User: The target is YjbR, a protein from Bacillota, with this sequence: MMQTREEVIAYCLKYKDVYEDHPFKRSEMTVIRHRKGRKVFAWIFYREDHLWINVKCSPDARDFFRRAYSAVVPAYHLNKEHWNSIIIFDGTIPAEEIKNMIEESYELTKG

The starting design is a 67-residue minibinder: SMSVEEKIERVIKIVVEESEDMMEVYDILKEMQDEGYREKIKELKEEVKSKTDNPLIFMMVDEVLSQ

Structure prediction before any mutation:
């Protein structure tokens, strides 16, 4: 159940003390921010006809997921040493793995 | 709270050091705009052109200036 923008946002909003923000008027980019410190842990946007999610990752998780999934790539427009992009199309990445990557990003950016 | 000069230095530091706090750039620029420093934001835009080609920085600057 991690295939649509709405599903991803709804999942992210289940975390404690977070909120949805829309910094750009002419973009459908959504960021999910911690209330304490205002750090973003998920950047959710469309690119090249697919949903993309930018998440922060540890160096070991970064390399593991990039090797494991062709749809996990160095992050679009963010620090590629610490962020991955997850490209969403038709079950190429199990929903549980997408959730695990989001959870790590939440923990790494928390307060 | 930071002075406008400290805010400018912080933005440049994030841009140059490839800081993980990219959304902090947007937040600082918004504060500068709300405080009436629109011309300094324009000057900062010109200064960072030689320091990065990351489109996200310029999207943030342009978004704030469009307000």
């Amino acid at each position: 159940m991690m295939q649509t923008r709405e599903e991803v946002i709804a999942y992210c909003l289940k975390y404690k003390d977070v909120y949805e923000d829309h910094p750009f008027k002419r973009s459908e980019m959504t960021v999910i921010r911690h209330r304490k410190g205002r750090k973003v842990f998920a950047w959710i946007f469309y690119r090249e006809d697919h949903l993309w999610i930018n998440v922060k990752c540890s160096p070991d998780a970064r390399d593991f997921f990039r090797r494991a999934y062709s749809a996990v790539v160095p992050a679009y427009h963010l620090n590629k040493e610490h962020w991955n992009s997850i490209i969403i199309f038709d079950g190429t990445i199990p929903a549980e793995e997408i959730k695990n990557m989001i959870e790590e990003s939440y923990e790494l950016t928390k307060g | 709270s930071m002075s406008v000069e400290e805010k400018i230095e912080r933005v440049i530091k994030i841009v140059v050091e490839e800081s993980e706090d990219m959304m902090e750039v947007y937040d600082i620029l918004k504060e500068m705009q709300d405080e009436g420093y629109r011309e300094k934001i324009k000057e900062l835009k010109e200064e960072v052109k030689s320091k990065t080609d990351n489109p996200l920085i310029f999207m943030m600057v342009d978004e704030v200036l469009s307000q």

What site does it cover?

Expert: A patch of strands and loops. The binder's second and fourth helices lie against target P23, F24, W43 and H77. Binder E20 pairs with target K56, and binder D27 with target R33 and R38. All structures and binding outcomes here are computed, not measured.

User: What do N54Y and L56Y do in the first round?

Expert: They make a far poorer predicted binder. Binder N54 hydrogen-bonds to the backbone of target H77, and binder L56 nestles against target F24, W43 and H77. The mutant has no reliable placement, so crowding by the tyrosines is only a guess.

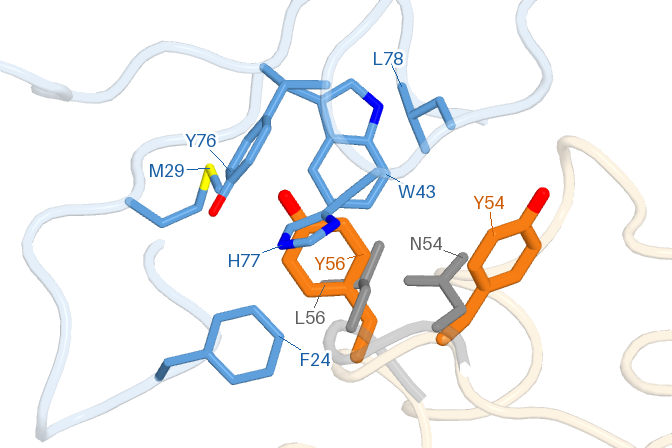
N54Y and L56Y near target F24, W43 and H77, with old side chains gray, new ones orange and target residues blue. Each close-up shows one of several predicted models, with close polar atoms joined by dashes; the description keeps to bonds found in a majority of the models.

User: And S19N with D21E?

Expert: This variant is expected to be a stronger binder, and becomes the parent sequence for subsequent mutations. In the binder's loop, D21 only grazes target K39, whereas the longer E21 rests against it and forms a salt bridge with target K56. Binder N19 takes over from E18 in making a backbone hydrogen bond to target N79, and binder E20 gains a bond to target W83. Either mutation could be responsible.

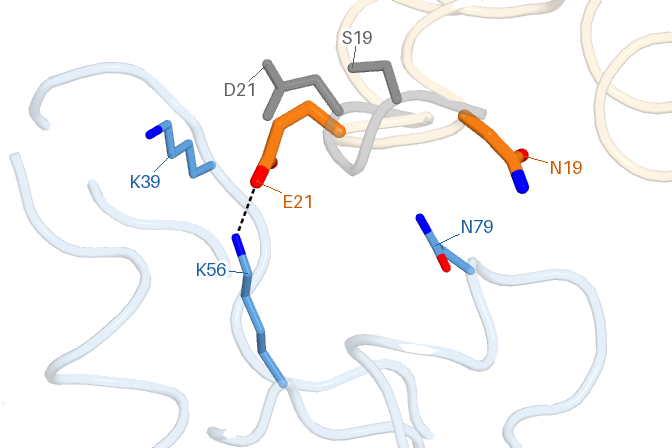
S19N and D21E beside target K39, K56 and N79.

User: What about E63R?

Expert: It gives a much poorer predicted binder, with no dependable pose. Binder E63, on the fourth helix, touches target F24 and hydrogen-bonds to the backbone of target K25. Arginine probably cannot replace that bond, and brings positive charge near a lysine.

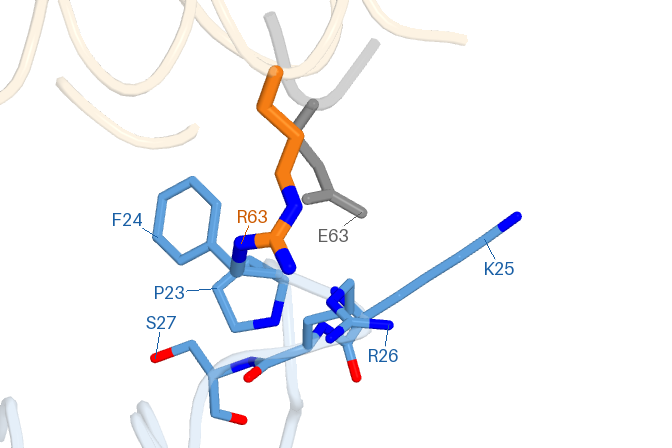
E63R near target F24, K25 and R26.

User: How do E20D, M23I and L56F fare?

Expert: A much weaker binder is expected. The shorter binder D20 keeps its salt bridge to target K56 but loses hydrogen bonds to target N79 and W83. Binder I23 keeps methionine's partners, while binder F56 trades target F24 for M29 and L78. The thinner polar network may contribute.

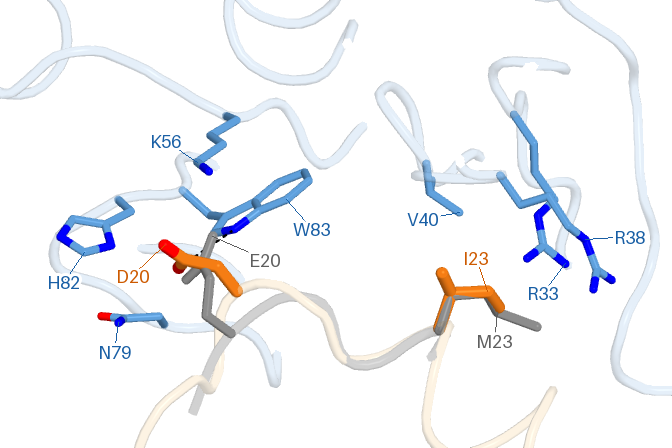
E20D and M23I among target V40, K56, N79, H82 and W83.

User: And E21F, L56F and S66I?

Expert: The result is a far poorer predicted binder that cannot be placed with confidence. Binder S66 hardly meets the target, so likelier causes are the lost charge at binder position 21 or the added bulk at 56.

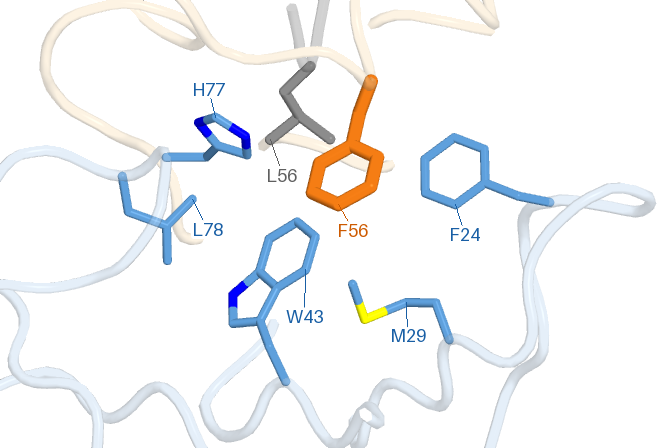
L56F near target F24, W43 and H77.

User: What follows from E21Y, P55E and L56R?

Expert: This design is expected to be a much weaker binder, and its pose shifts. Binder E55 gains a salt bridge to target K80, but binder Y21 loses the one to target K56, and binder R56 leaves target F24 and W43. A charged side chain plausibly suits those rings less than leucine does.

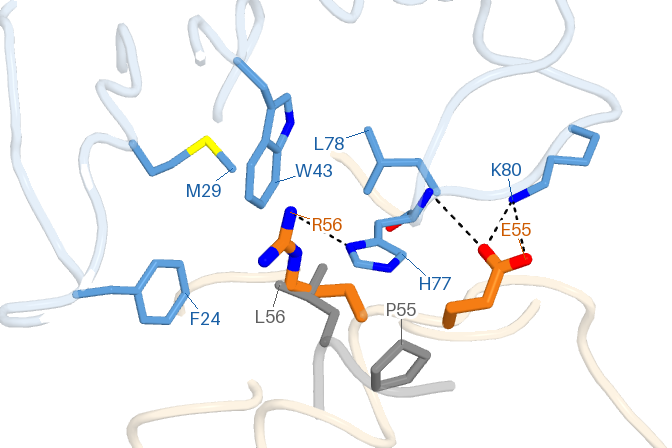
P55E and L56R near target F24, W43, H77 and K80.

User: What about E20D with Y26W?

Expert: It is a poorer predicted binder. Binder D20 loses the hydrogen bond to target N79. On the second helix, W26 gives up tyrosine's bond to the backbone of target P23 and reaches target F24, which binder M59 no longer touches. The two effects cannot be separated.

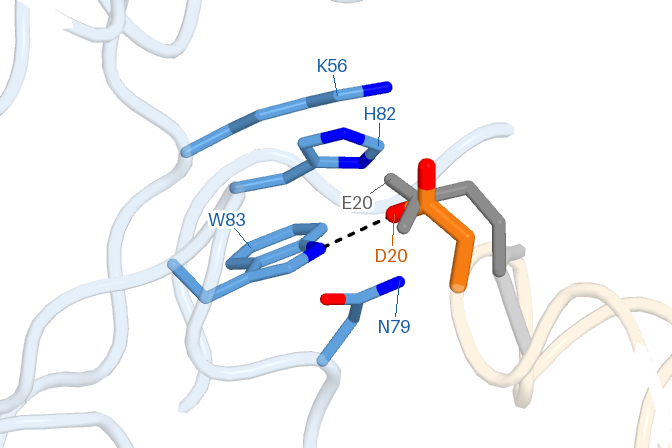
E20D beside target K56, N79, H82 and W83.

User: And E21L with M60L?

Expert: The pair yields a far poorer predicted binder, with no trustworthy pose. Leucine cannot form binder E21's salt bridge to target K56, and may fit target F24 less well than the flexible binder M60.

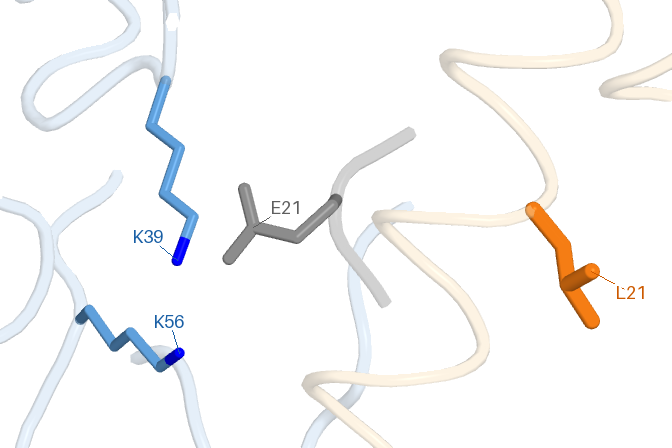
E21L near target K39 and K56, with the variant laid onto the parent's pose.

User: What does E63W do?

Expert: A much weaker binder is expected, and its position is uncertain. Like arginine, tryptophan removes the carboxylate that bonds to the backbone of target K25, suggesting that this acceptor matters.

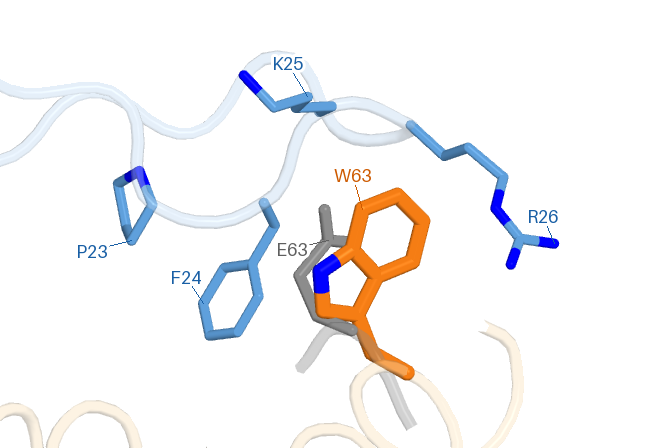
E63W near target F24, K25 and R26.

User: How about E20R, P55L and L56F?

Expert: Together they make a far poorer predicted binder, lacking a reliable pose. Binder position 20 turns positive beside target K56, and two residues resting on target H77 grow larger. Repulsion and crowding are both plausible.

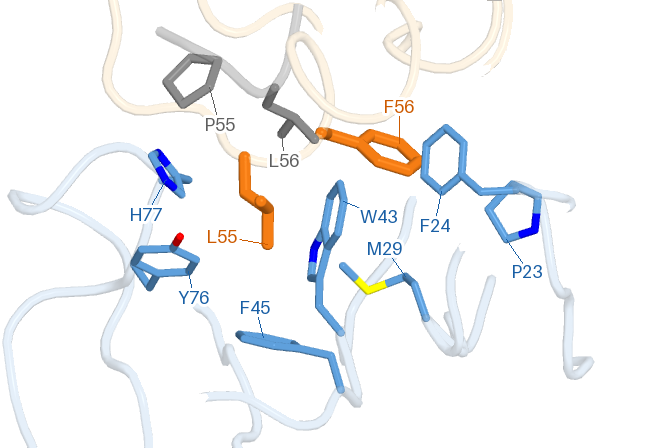
P55L and L56F near target F24, W43 and H77.

User: And the round with Y26F, M59Q and M60F?

Expert: That design is a better predicted binder and becomes the parent sequence. Binder F26 stays against target P23 despite losing its hydrogen bond, and binder Q59 still touches target F24. Binder F60 reaches target W43 as well as F24, and binder M23 adds contact with target R33. The enlarged aromatic cluster may explain the gain, though no mutation is isolated.

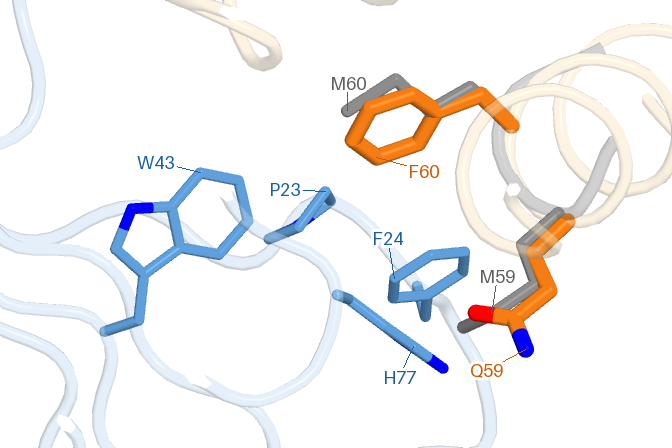
M59Q and M60F beside target F24 and W43.

User: What happens with F60W?

Expert: It is expected to be a far weaker binder, with no convincing placement. The larger indole may not fit where phenylalanine meets target F24 and W43.

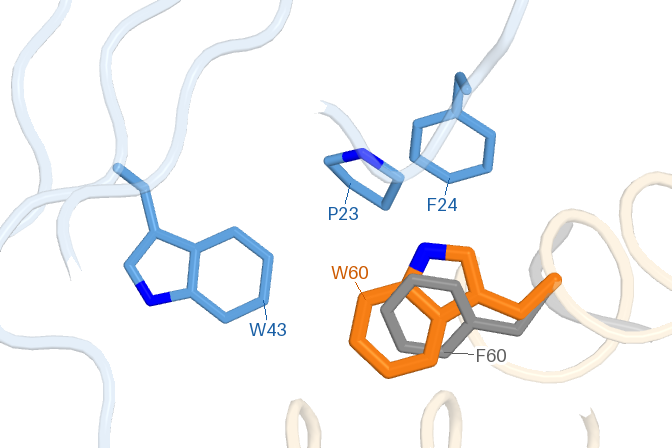
F60W near target P23, F24 and W43, with the variant laid onto the parent's pose.

User: And F26L?

Expert: Leucine makes it a much poorer predicted binder. It still touches target P23, but other contacts disappear: binder M22 with target L78, binder L56 with target H77, and binder F60 with target W43. Some new contacts form, yet the ring seems to support the surrounding packing better.

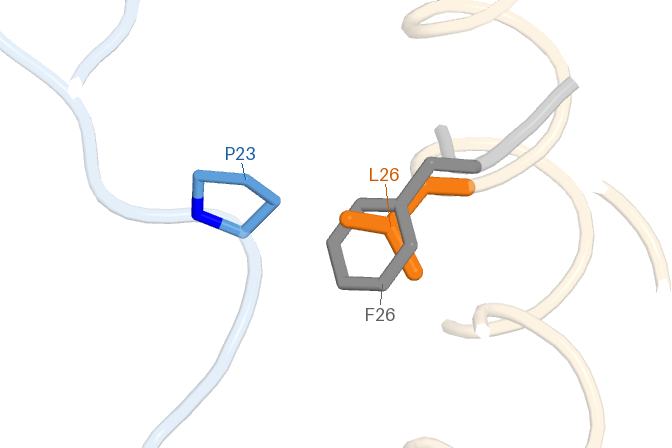
F26L beside target P23.

User: What about V61F?

Expert: This one is expected to be a stronger binder and is carried forward as the parent sequence. Neither valine nor phenylalanine at this fourth-helix position steadily touches the target, so the contacts do not explain the gain.

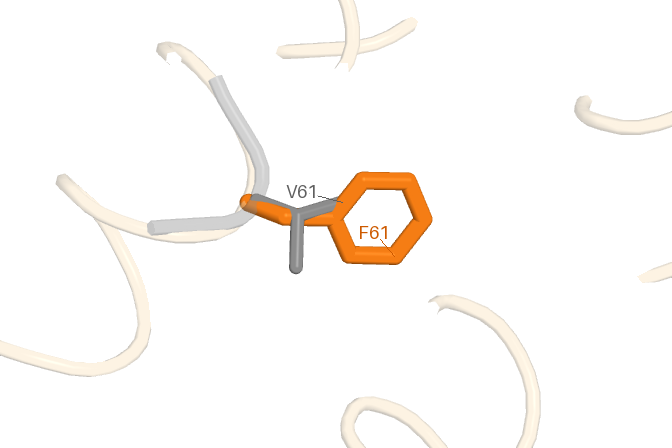
V61F, with no target residue close enough to be drawn.

User: How does F60Y fare?

Expert: It is a far poorer predicted binder. Binder Y60 keeps target F24 but loses W43, and binder N19 and E21 lose their links to target N79 and K56. The added hydroxyl is probably hard to accommodate in this nonpolar spot.

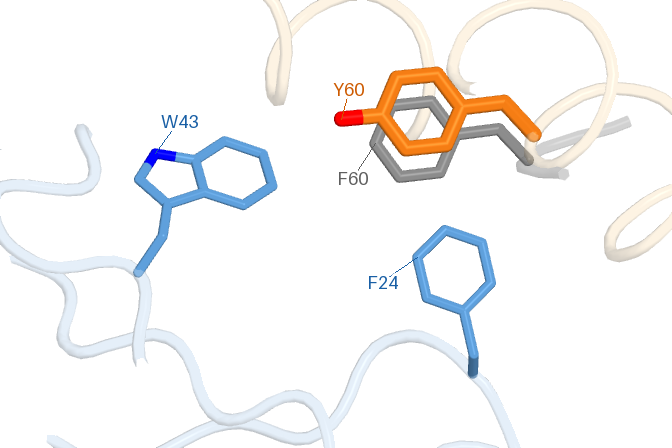
F60Y beside target F24 and W43.

User: And N19G, E21D and M23A?

Expert: A much weaker binder is expected. Binder G19 loses the bond to target N79, and binder D21 no longer reaches target K56. Where binder M23 spans target P23, R33, V40 and W43, alanine touches only W43. Each shortened side chain may contribute.

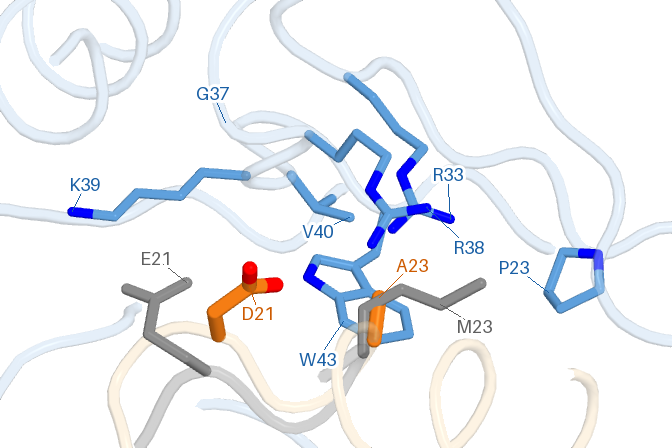
E21D and M23A near target P23, R33, K39, V40 and W43.

User: What do the reversions N19S and Q59M do?

Expert: They give a poorer predicted binder. Binder M59 still meets target F24, but the backbone bond to target N79 returns to binder E18. Binder E20 loses its bonds to target N79 and W83, and binder E21 its salt bridge. Asparagine may organize this loop, though it is never changed alone.

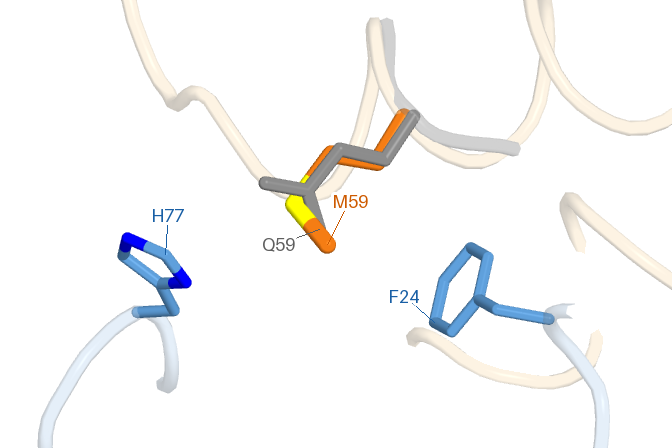
Q59M near target F24 and H77.

User: How about N19H, Q59V and E63V?

Expert: That variant is expected to be a far weaker binder and has no dependable pose. Losing binder E63 fits the earlier rounds, and two valines, which favor helices poorly, may also unsettle the fourth helix.

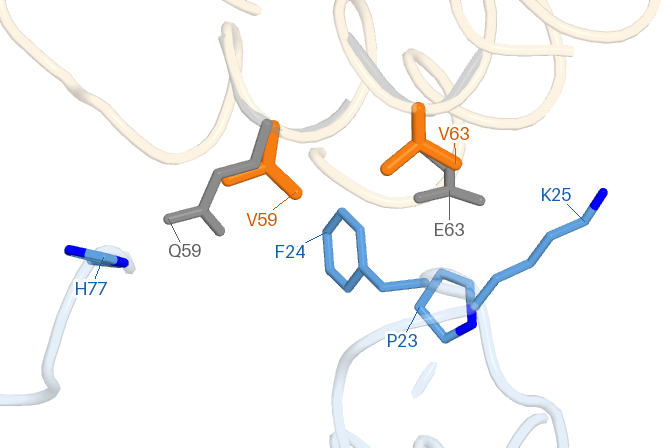
Q59V and E63V near target F24 and K25, with the variant laid onto the parent's pose.

User: And F26Y with F60L?

Expert: This is a poorer predicted binder. Binder Y26 only brushes target P23, binder L60 keeps target F24 but misses W43, and binder E21 loses its salt bridge. Leucine seems too small to span both rings.

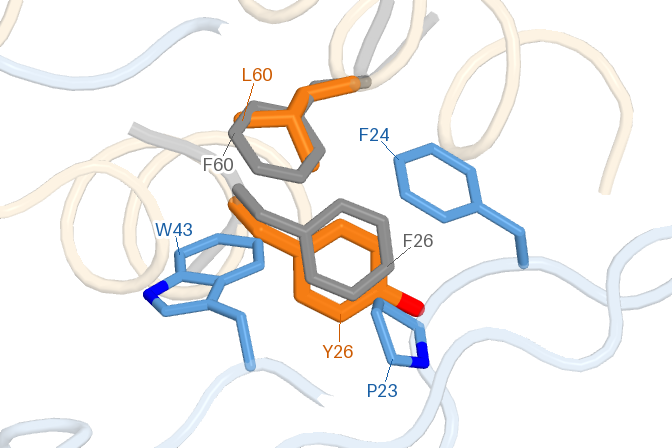
F26Y and F60L near target P23, F24 and W43.

User: Which design comes out best, and what does this target want?

Expert: The best carries S19N, D21E, Y26F, M59Q, M60F and V61F, and is a far better predicted binder than the start: SMSVEEKIERVIKIVVEENEEMMEVFDILKEMQDEGYREKIKELKEEVKSKTDNPLIFQFFDEVLSQ

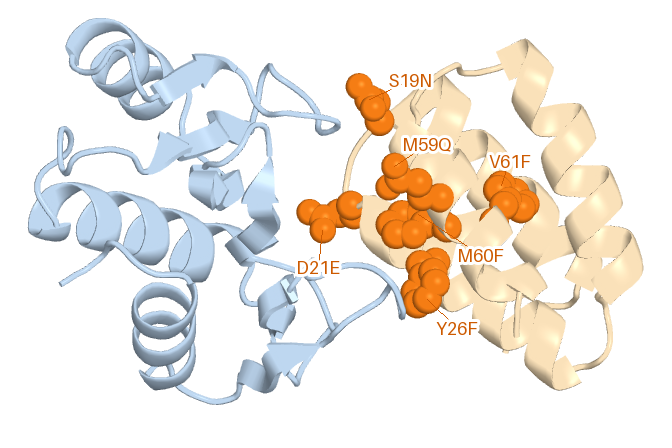
The final complex, with the target pale blue, the binder pale orange and side chains that differ from the start as orange spheres.

The predictions favor a closely fitted nonpolar center over target P23, F24 and W43. The binder supplies methionine at 23, leucine at 56 and phenylalanines at 26 and 60. Single mutations support both phenylalanines, whereas positions 23 and 56 change only alongside others.

Around that center, they favor acidic binder residues: E20 and E21 reaching target K56, and E63 bonding to the backbone of target K25. Binder D27 pairs with target R33 and R38 but is never varied. Binder N19 and Q59 are favored in combination, and F61 for reasons the contacts leave open.

The predictions argue against replacing binder E63, shortening the loop glutamates or removing their charge, putting bulk or charge at 56, dropping the ring at 26, and using tyrosine or tryptophan at 60.